Biochemist: The target is a DUF5666 domain-containing protein from Microvirgula: MLLIAALAGGLALPAQALPPPQAGQLLNVGADAVVAVRLDAVRRDGPSWTIWATVDEVFRAPLRRGDVIQISGFGGDRAPQVGARLVVALERRGAWWSLPSQDQAFPDSPALRAALRRG

The starting binder is: MREKIERILAAVDRLDDEEAEEARRFLERLRRENLEDIPPDPDTLEELQRLMRIYVLLVKRGELDEELAEAFEELFEAFGEAAEEARRAA

The predicted pose of the binder on its target:
Amino acid sequence: MLLIAALAGGLALPAQALPPPQAGQLLNVGADAVVAVRLDAVRRDGPSWTIWATVDEVFRAPLRRGDVIQISGFGGDRAPQVGARLVVALERRGAWWSLPSQDQAFPDSPALRAALRRG
Amino acid sequence: MREKIERILAAVDRLDDEEAEEARRFLERLRRENLEDIPPDPDTLEELQRLMRIYVLLVKRGELDEELAEAFEELFEAFGEAAEEARRAA
Repeated sequence: MLLIAALAGGLALPAQALPPPQAGQLLNVGADAVVAVRLDAVRRDGPSWTIWATVDEVFRAPLRRGDVIQISGFGGDRAPQVGARLVVALERRGAWWSLPSQDQAFPDSPALRAALRRG
Repeated sequence: MREKIERILAAVDRLDDEEAEEARRFLERLRRENLEDIPPDPDTLEELQRLMRIYVLLVKRGELDEELAEAFEELFEAFGEAAEEARRAA
């Protein structure tokens, strides 16, 4: 009760004027790539998932819209959904890419993309 | 791995576009050479990009059975292992 009331009261910020905080998280981690992608295929890879995705928009990287990339390192018990649209910050790993942290993948949204373009 | 490459070649032979023709040439090279001896240089990575596009095309058409999917994915994984070994040796 007390904790819930305090968090609600303390978190009433004027957030509508601020860019999505996820944009900063993606841009400031020093990633090798920041891209918006659409998931085309998923396979189990030991304790994690590997995906193949088509690049929809490039914010950072020597990648091009339309490129298909392989990304390892997706966590969680359930497979990422084919057709899902994400914005991800990736580390180069030899011939492919990896997701270093689940905090570097977010659902795609117009606000997030707009913030990343301003960059 | 050679049987997996031949399975991919059979699937690519059924496609009738310029991407398939380039992919066929690359796959024929892979069949002739040991995958371990092919470094992940920019030209080879571009060829892998082409194979990944073909993989996704086959998924979208519903023409990718489990054996063919595994063949592509084993090739992608083996090439990733070769890239890691090349980086470690450098």

Structural biologist: Every structure and binding change here is a computational prediction, not an observation.

Biochemist: Tell me plainly whether M52I+V56Y+E77L helps or harms binding.

Structural biologist: It is predicted to harm it. On the binder's helix 3, M52 lies against target W52, V68, Q70 and W96, and V56 against target D40; E77, on helix 4, only grazes target W96. The mutant cannot be placed reliably, so no single edit can be blamed. The starting design remains the running best.

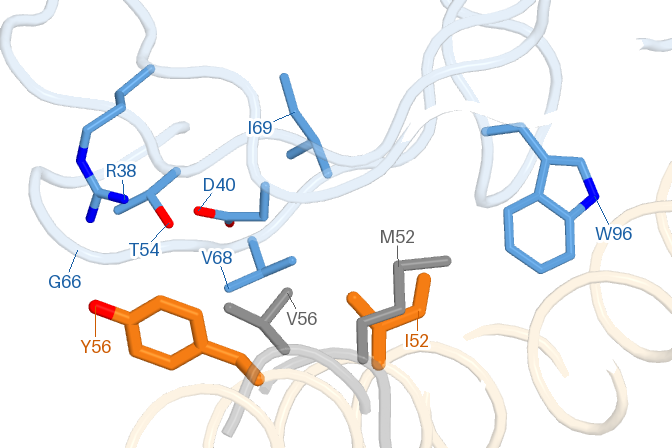
M52I and V56Y near target D40, V68 and W96, with old side chains gray, new ones orange and target residues blue. These views use one predicted model apiece and draw its polar contacts as dashes; a bond that most other predictions lack is treated as absent in the text.

Biochemist: Does M52L show enhanced affinity over the running best?

Structural biologist: No, predicted affinity is comparable. Leucine keeps target V68 and W96 but loses target W52 and Q70, and binder E46 loses its salt bridge to target R64. A similarly sized hydrophobic side chain seems adequate, but M52 stays.

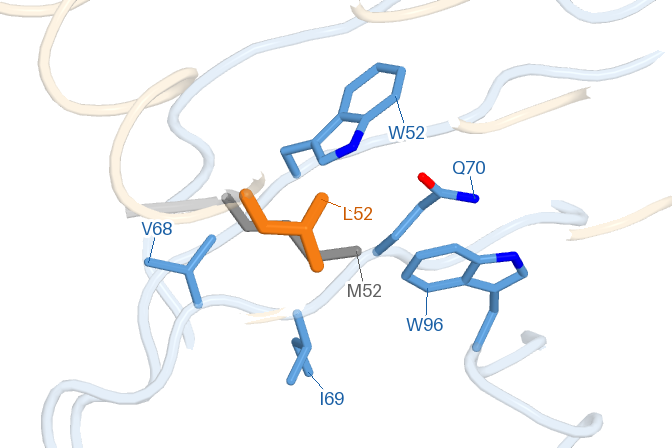
M52L with target W52, V68, Q70 and W96.

Biochemist: Does binding get worse or better with V59T?

Structural biologist: Most likely neither. Binder V59, on helix 3, has no steady target contact here, and threonine merely brushes target D40. Binder Q49 also loses its hydrogen bond to the target's V68 backbone. The edit is dropped.

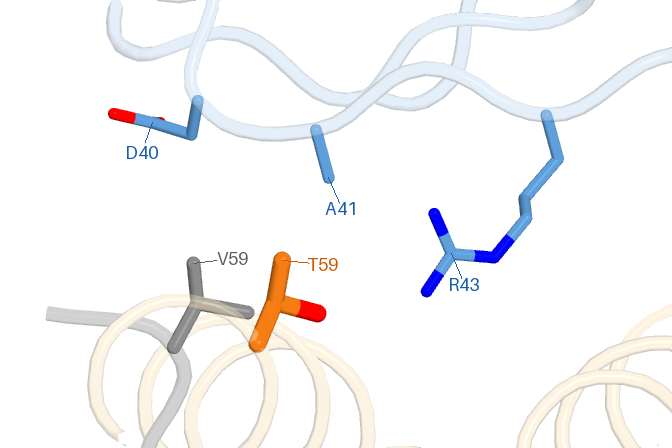
V59T near target D40, A41 and R43.

Biochemist: Is R50T worth pursuing?

Structural biologist: Not for binding, which is predicted to be unchanged. Neither side chain engages the target from this helix 3 position, which probably explains why the charge is dispensable.

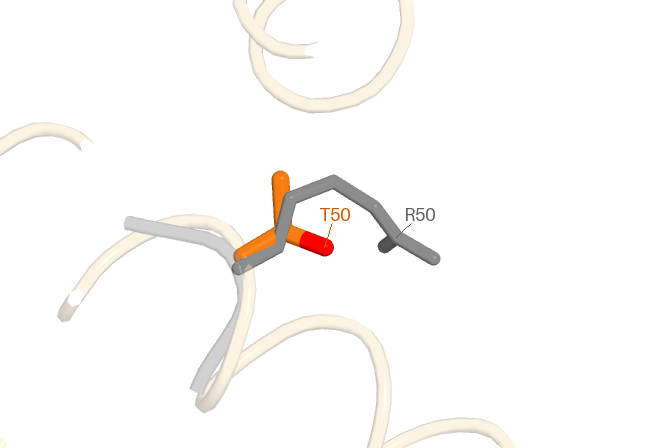
R50T, with no target residue close enough to draw.

Biochemist: How does F76L look?

Structural biologist: Unremarkable, with modelled binding unchanged. On helix 4, F76 skims target W52, Q70 and W96, whereas leucine settles against W96 as the binder shifts. Binder E77 also reaches W96, and binder E84 forms a salt bridge with target R92. However, binder R88 approaches that same positive charge, and binder V56 leaves target D40. Gains and losses may cancel, and F76 stays.

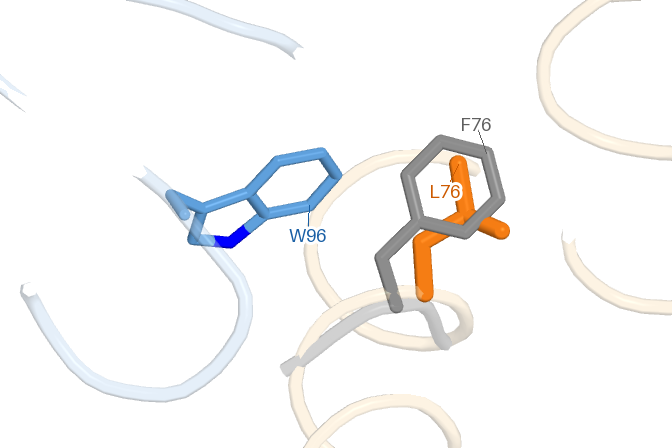
F76L beside target W96, with the old binder laid onto the new pose.

Biochemist: Could A83I boost binding?

Structural biologist: No, it is expected to stay level. Alanine on helix 4 is just within reach of the target loop at G94 and A95. The larger isoleucine rests against A95, but that contact apparently adds little, and it is not kept.

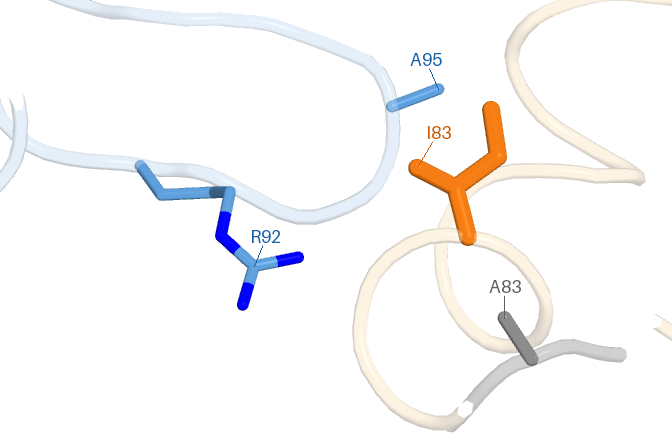
A83I near target R92 and A95, with the old binder laid onto the new pose.

Biochemist: Does L45F+M52Y+R53M help or harm?

Structural biologist: It harms predicted binding. All three sit on helix 3: L45 grazes target A95, M52 covers the hydrophobic patch around target V68, and R53 leans on V68 too. Added aromatic bulk or the missing arginine could be responsible, but no dependable complex emerges to settle it.

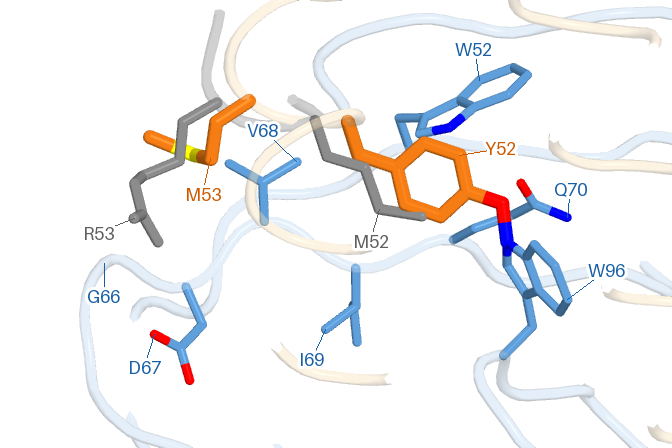
M52Y and R53M near target W52, G66, V68 and W96.

Biochemist: Is affinity enhanced with L64I?

Structural biologist: Yes, the prediction is enhanced affinity, and this becomes the running best. Neither residue makes steady target contact from this binder loop, so the contacts do not explain the gain.

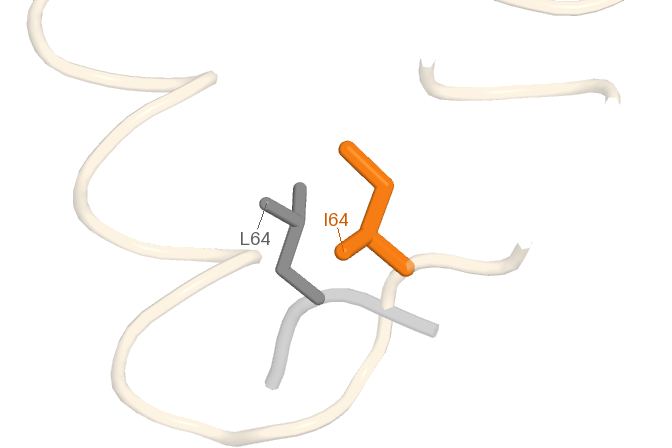
L64I, with no target residue near enough to show.

Biochemist: Is binding worse or better with Q49W+K60R?

Structural biologist: Much worse, most likely. In the running best, helix 3 uses Q49 to touch target D67 and hydrogen-bond to the V68 backbone. Binder K60 forms a salt bridge with target D40, close to the target's positive R38. Tryptophan cannot reproduce glutamine's amide, and arginine keeps the charge but changes its shape. Either might matter; the mutant's placement is too uncertain to tell.

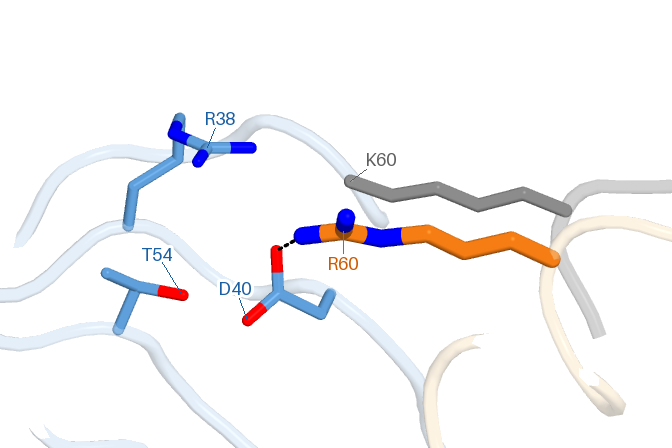
K60R near target R38, D40 and T54.

Biochemist: Is E84D worth taking forward?

Structural biologist: Not for binding; the prediction is about the same. Glutamate on helix 4 rests against target G94. The shorter aspartate keeps that contact and adds a hydrogen bond to G94's backbone, without evident benefit. E84 stays.

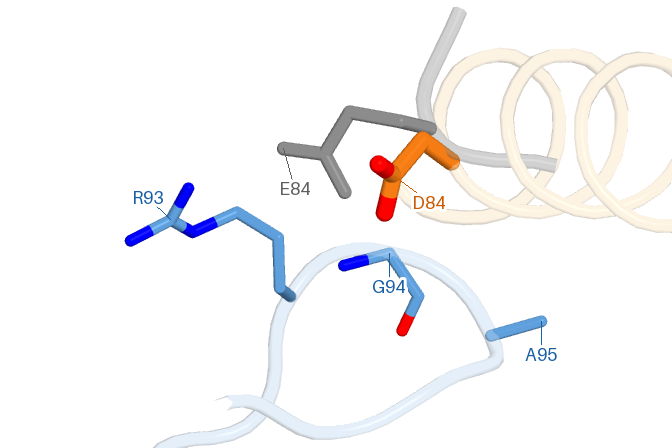
E84D beside target R93, G94 and A95.

Biochemist: How does R53L+E84Q look?

Structural biologist: Poor; predicted binding deteriorates. The edits replace the arginine lying on target V68 and neutralize the acid beside target G94. Without a trustworthy arrangement for the mutant, I cannot separate their effects.

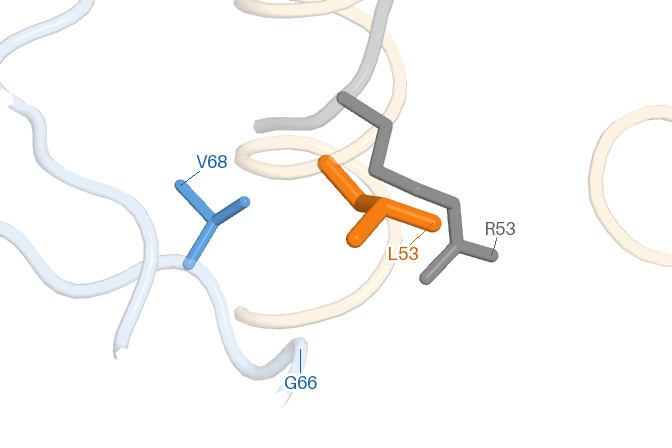
R53L near target G66 and V68.

Biochemist: Could D41P+L45S+E73D strengthen binding?

Structural biologist: Yes, the predicted boost is large, making this the running best. Binder position 41 is in a loop and stays clear of the target. Serine at 45 gives up leucine's contact with target A95. On helix 4, D73 keeps the salt bridge to target R43 but sheds glutamate's close fit against R43 and W52. Meanwhile, binder R53 gains a hydrogen bond to the target's G66 backbone, and binder M52 leaves target Q70 and W96.

Proline might stiffen the loop, or the shorter acid might let the helices seat differently, but no edit is isolated.

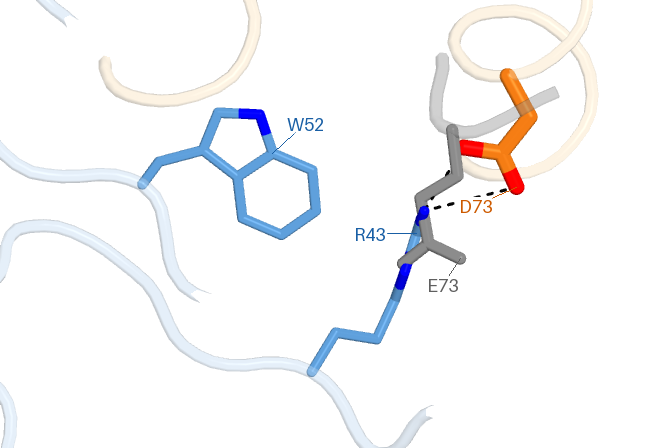
E73D with target R43 and W52.

Biochemist: Plainly, does Q49A+R53L+K60E help or harm?

Structural biologist: It greatly harms predicted binding, and no credible complex forms in the model. Alanine and leucine cannot supply the side-chain hydrogen bonds that Q49 and R53 make to the target backbone at V68 and G66. K60E puts an acid where lysine pairs with target D40. Losing these polar anchors together plausibly explains the drop.

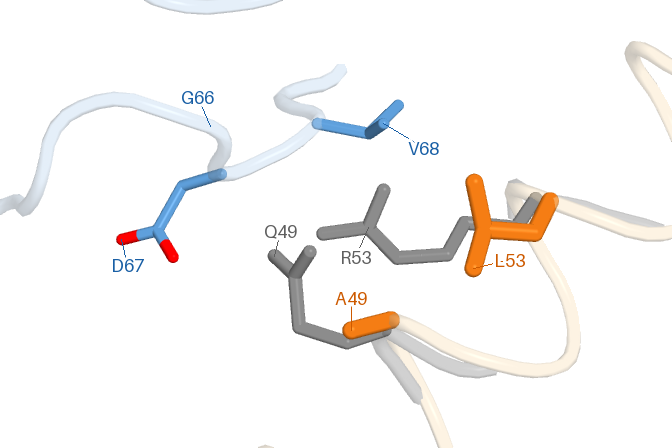
R53L and Q49A near target G66, D67 and V68, with the mutant laid onto the earlier design's pose.

Biochemist: Does R53N+Y55R+V56M enhance affinity?

Structural biologist: No, computed affinity is greatly diminished. The shorter N53 loses the bond to target G66 and hardly reaches V68. Binder Y55, on helix 3, hydrogen-bonds to target R43 and lies against target W52; arginine keeps the W52 contact but brings a positive charge beside R43. M56 extends beyond target D40 to W52 and V68.

Elsewhere, binder L48 trades target W96 for A95, binder M52 trades target W52 for Q70, and binder K60 loses its salt bridge. Methionine's extra contacts apparently cannot offset the repulsion and lost bonds, and may themselves disturb the fit.

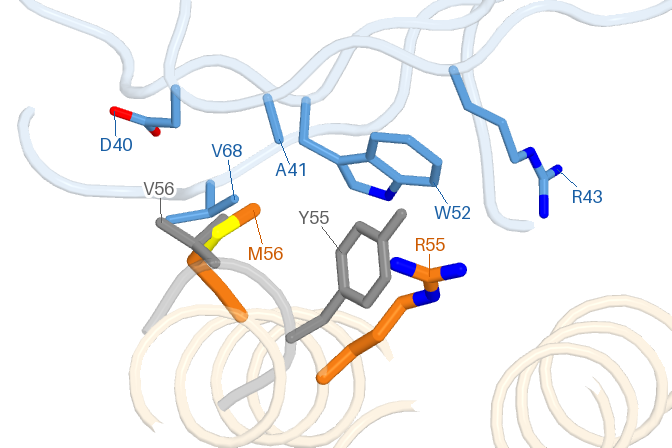
V56M and Y55R with target D40, R43, W52 and V68.

Biochemist: Does binding get worse or better with F79Y+E84D?

Structural biologist: Better, most likely, and both edits enter the running best. On helix 4, neither aromatic at 79 steadily contacts the target, while D84 rests on target G94 as glutamate does. The contacts offer no explanation. E84D alone is neutral in an earlier background, which hints at Y79 without establishing it.

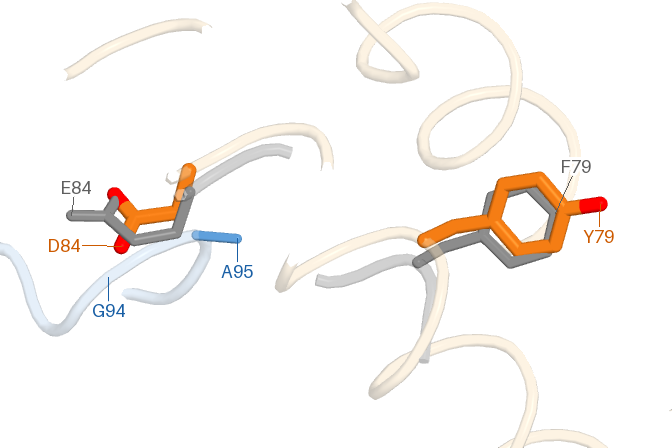
E84D and F79Y, with target G94 and A95.

Biochemist: Is V56Y worth pursuing?

Structural biologist: No, it is predicted to bind far worse. Valine sits against target D40, and with tyrosine the binder finds no convincing placement. The ring is probably too large for that space, which could also account for the decline with M52I+V56Y+E77L.

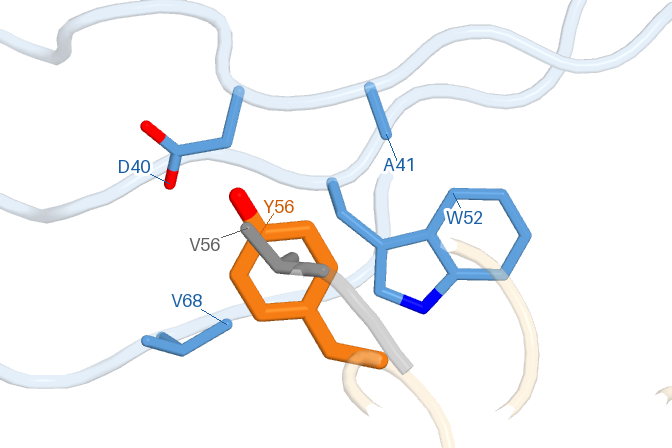
V56Y near target D40, A41, W52 and V68.

Biochemist: Which design is best overall?

Structural biologist: The one carrying D41P+L45S+L64I+E73D+F79Y+E84D, with a confidently modelled interface and far better predicted binding than the start. Its sequence is: MREKIERILAAVDRLDDEEAEEARRFLERLRRENLEDIPPPPDTSEELQRLMRIYVLLVKRGEIDEELAEAFDELFEAYGEAADEARRAA

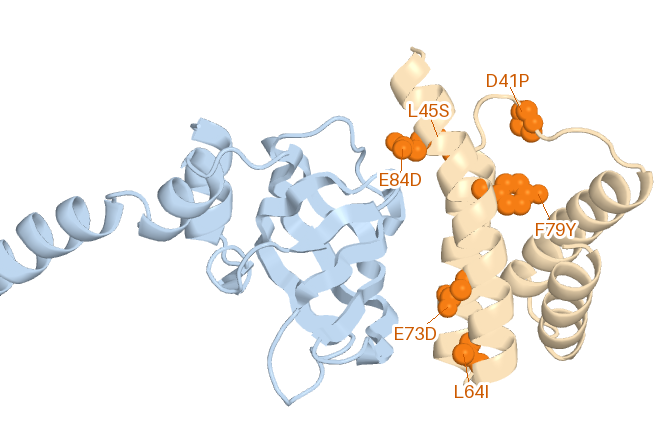
The final complex, with the target pale blue, the binder pale orange and side chains that differ from the start as orange spheres.

Biochemist: What does this target want from a binder?

Structural biologist: The predictions favor hydrophobic contact with its strands, bordered by polar anchors. Binder M52 covers target W52, V68 and I69, with leucine tolerated in the starting background. Binder L48 and F76 meet target W96, and F76 also meets W52. Compact valines at binder 56 and 59 fit against target D40 and A41.

Around these, the predictions favor hydrogen-bonding Q49 and R53 for the target backbone at V68 and G66, and lysine at 60 for target D40. Target R43 takes a hydrogen bond from binder Y55 and a salt bridge from an acid at 73. Either acid at 84 can meet target G94. The best design also carries P41, S45, I64 and Y79, although only I64 is tested alone.

Avoid tyrosine at binder 56. Be wary of positive charge at 55, acid at 60, or replacing Q49 or R53, though those warnings rest on combined edits. Extra contacts alone are no assurance of better predicted binding.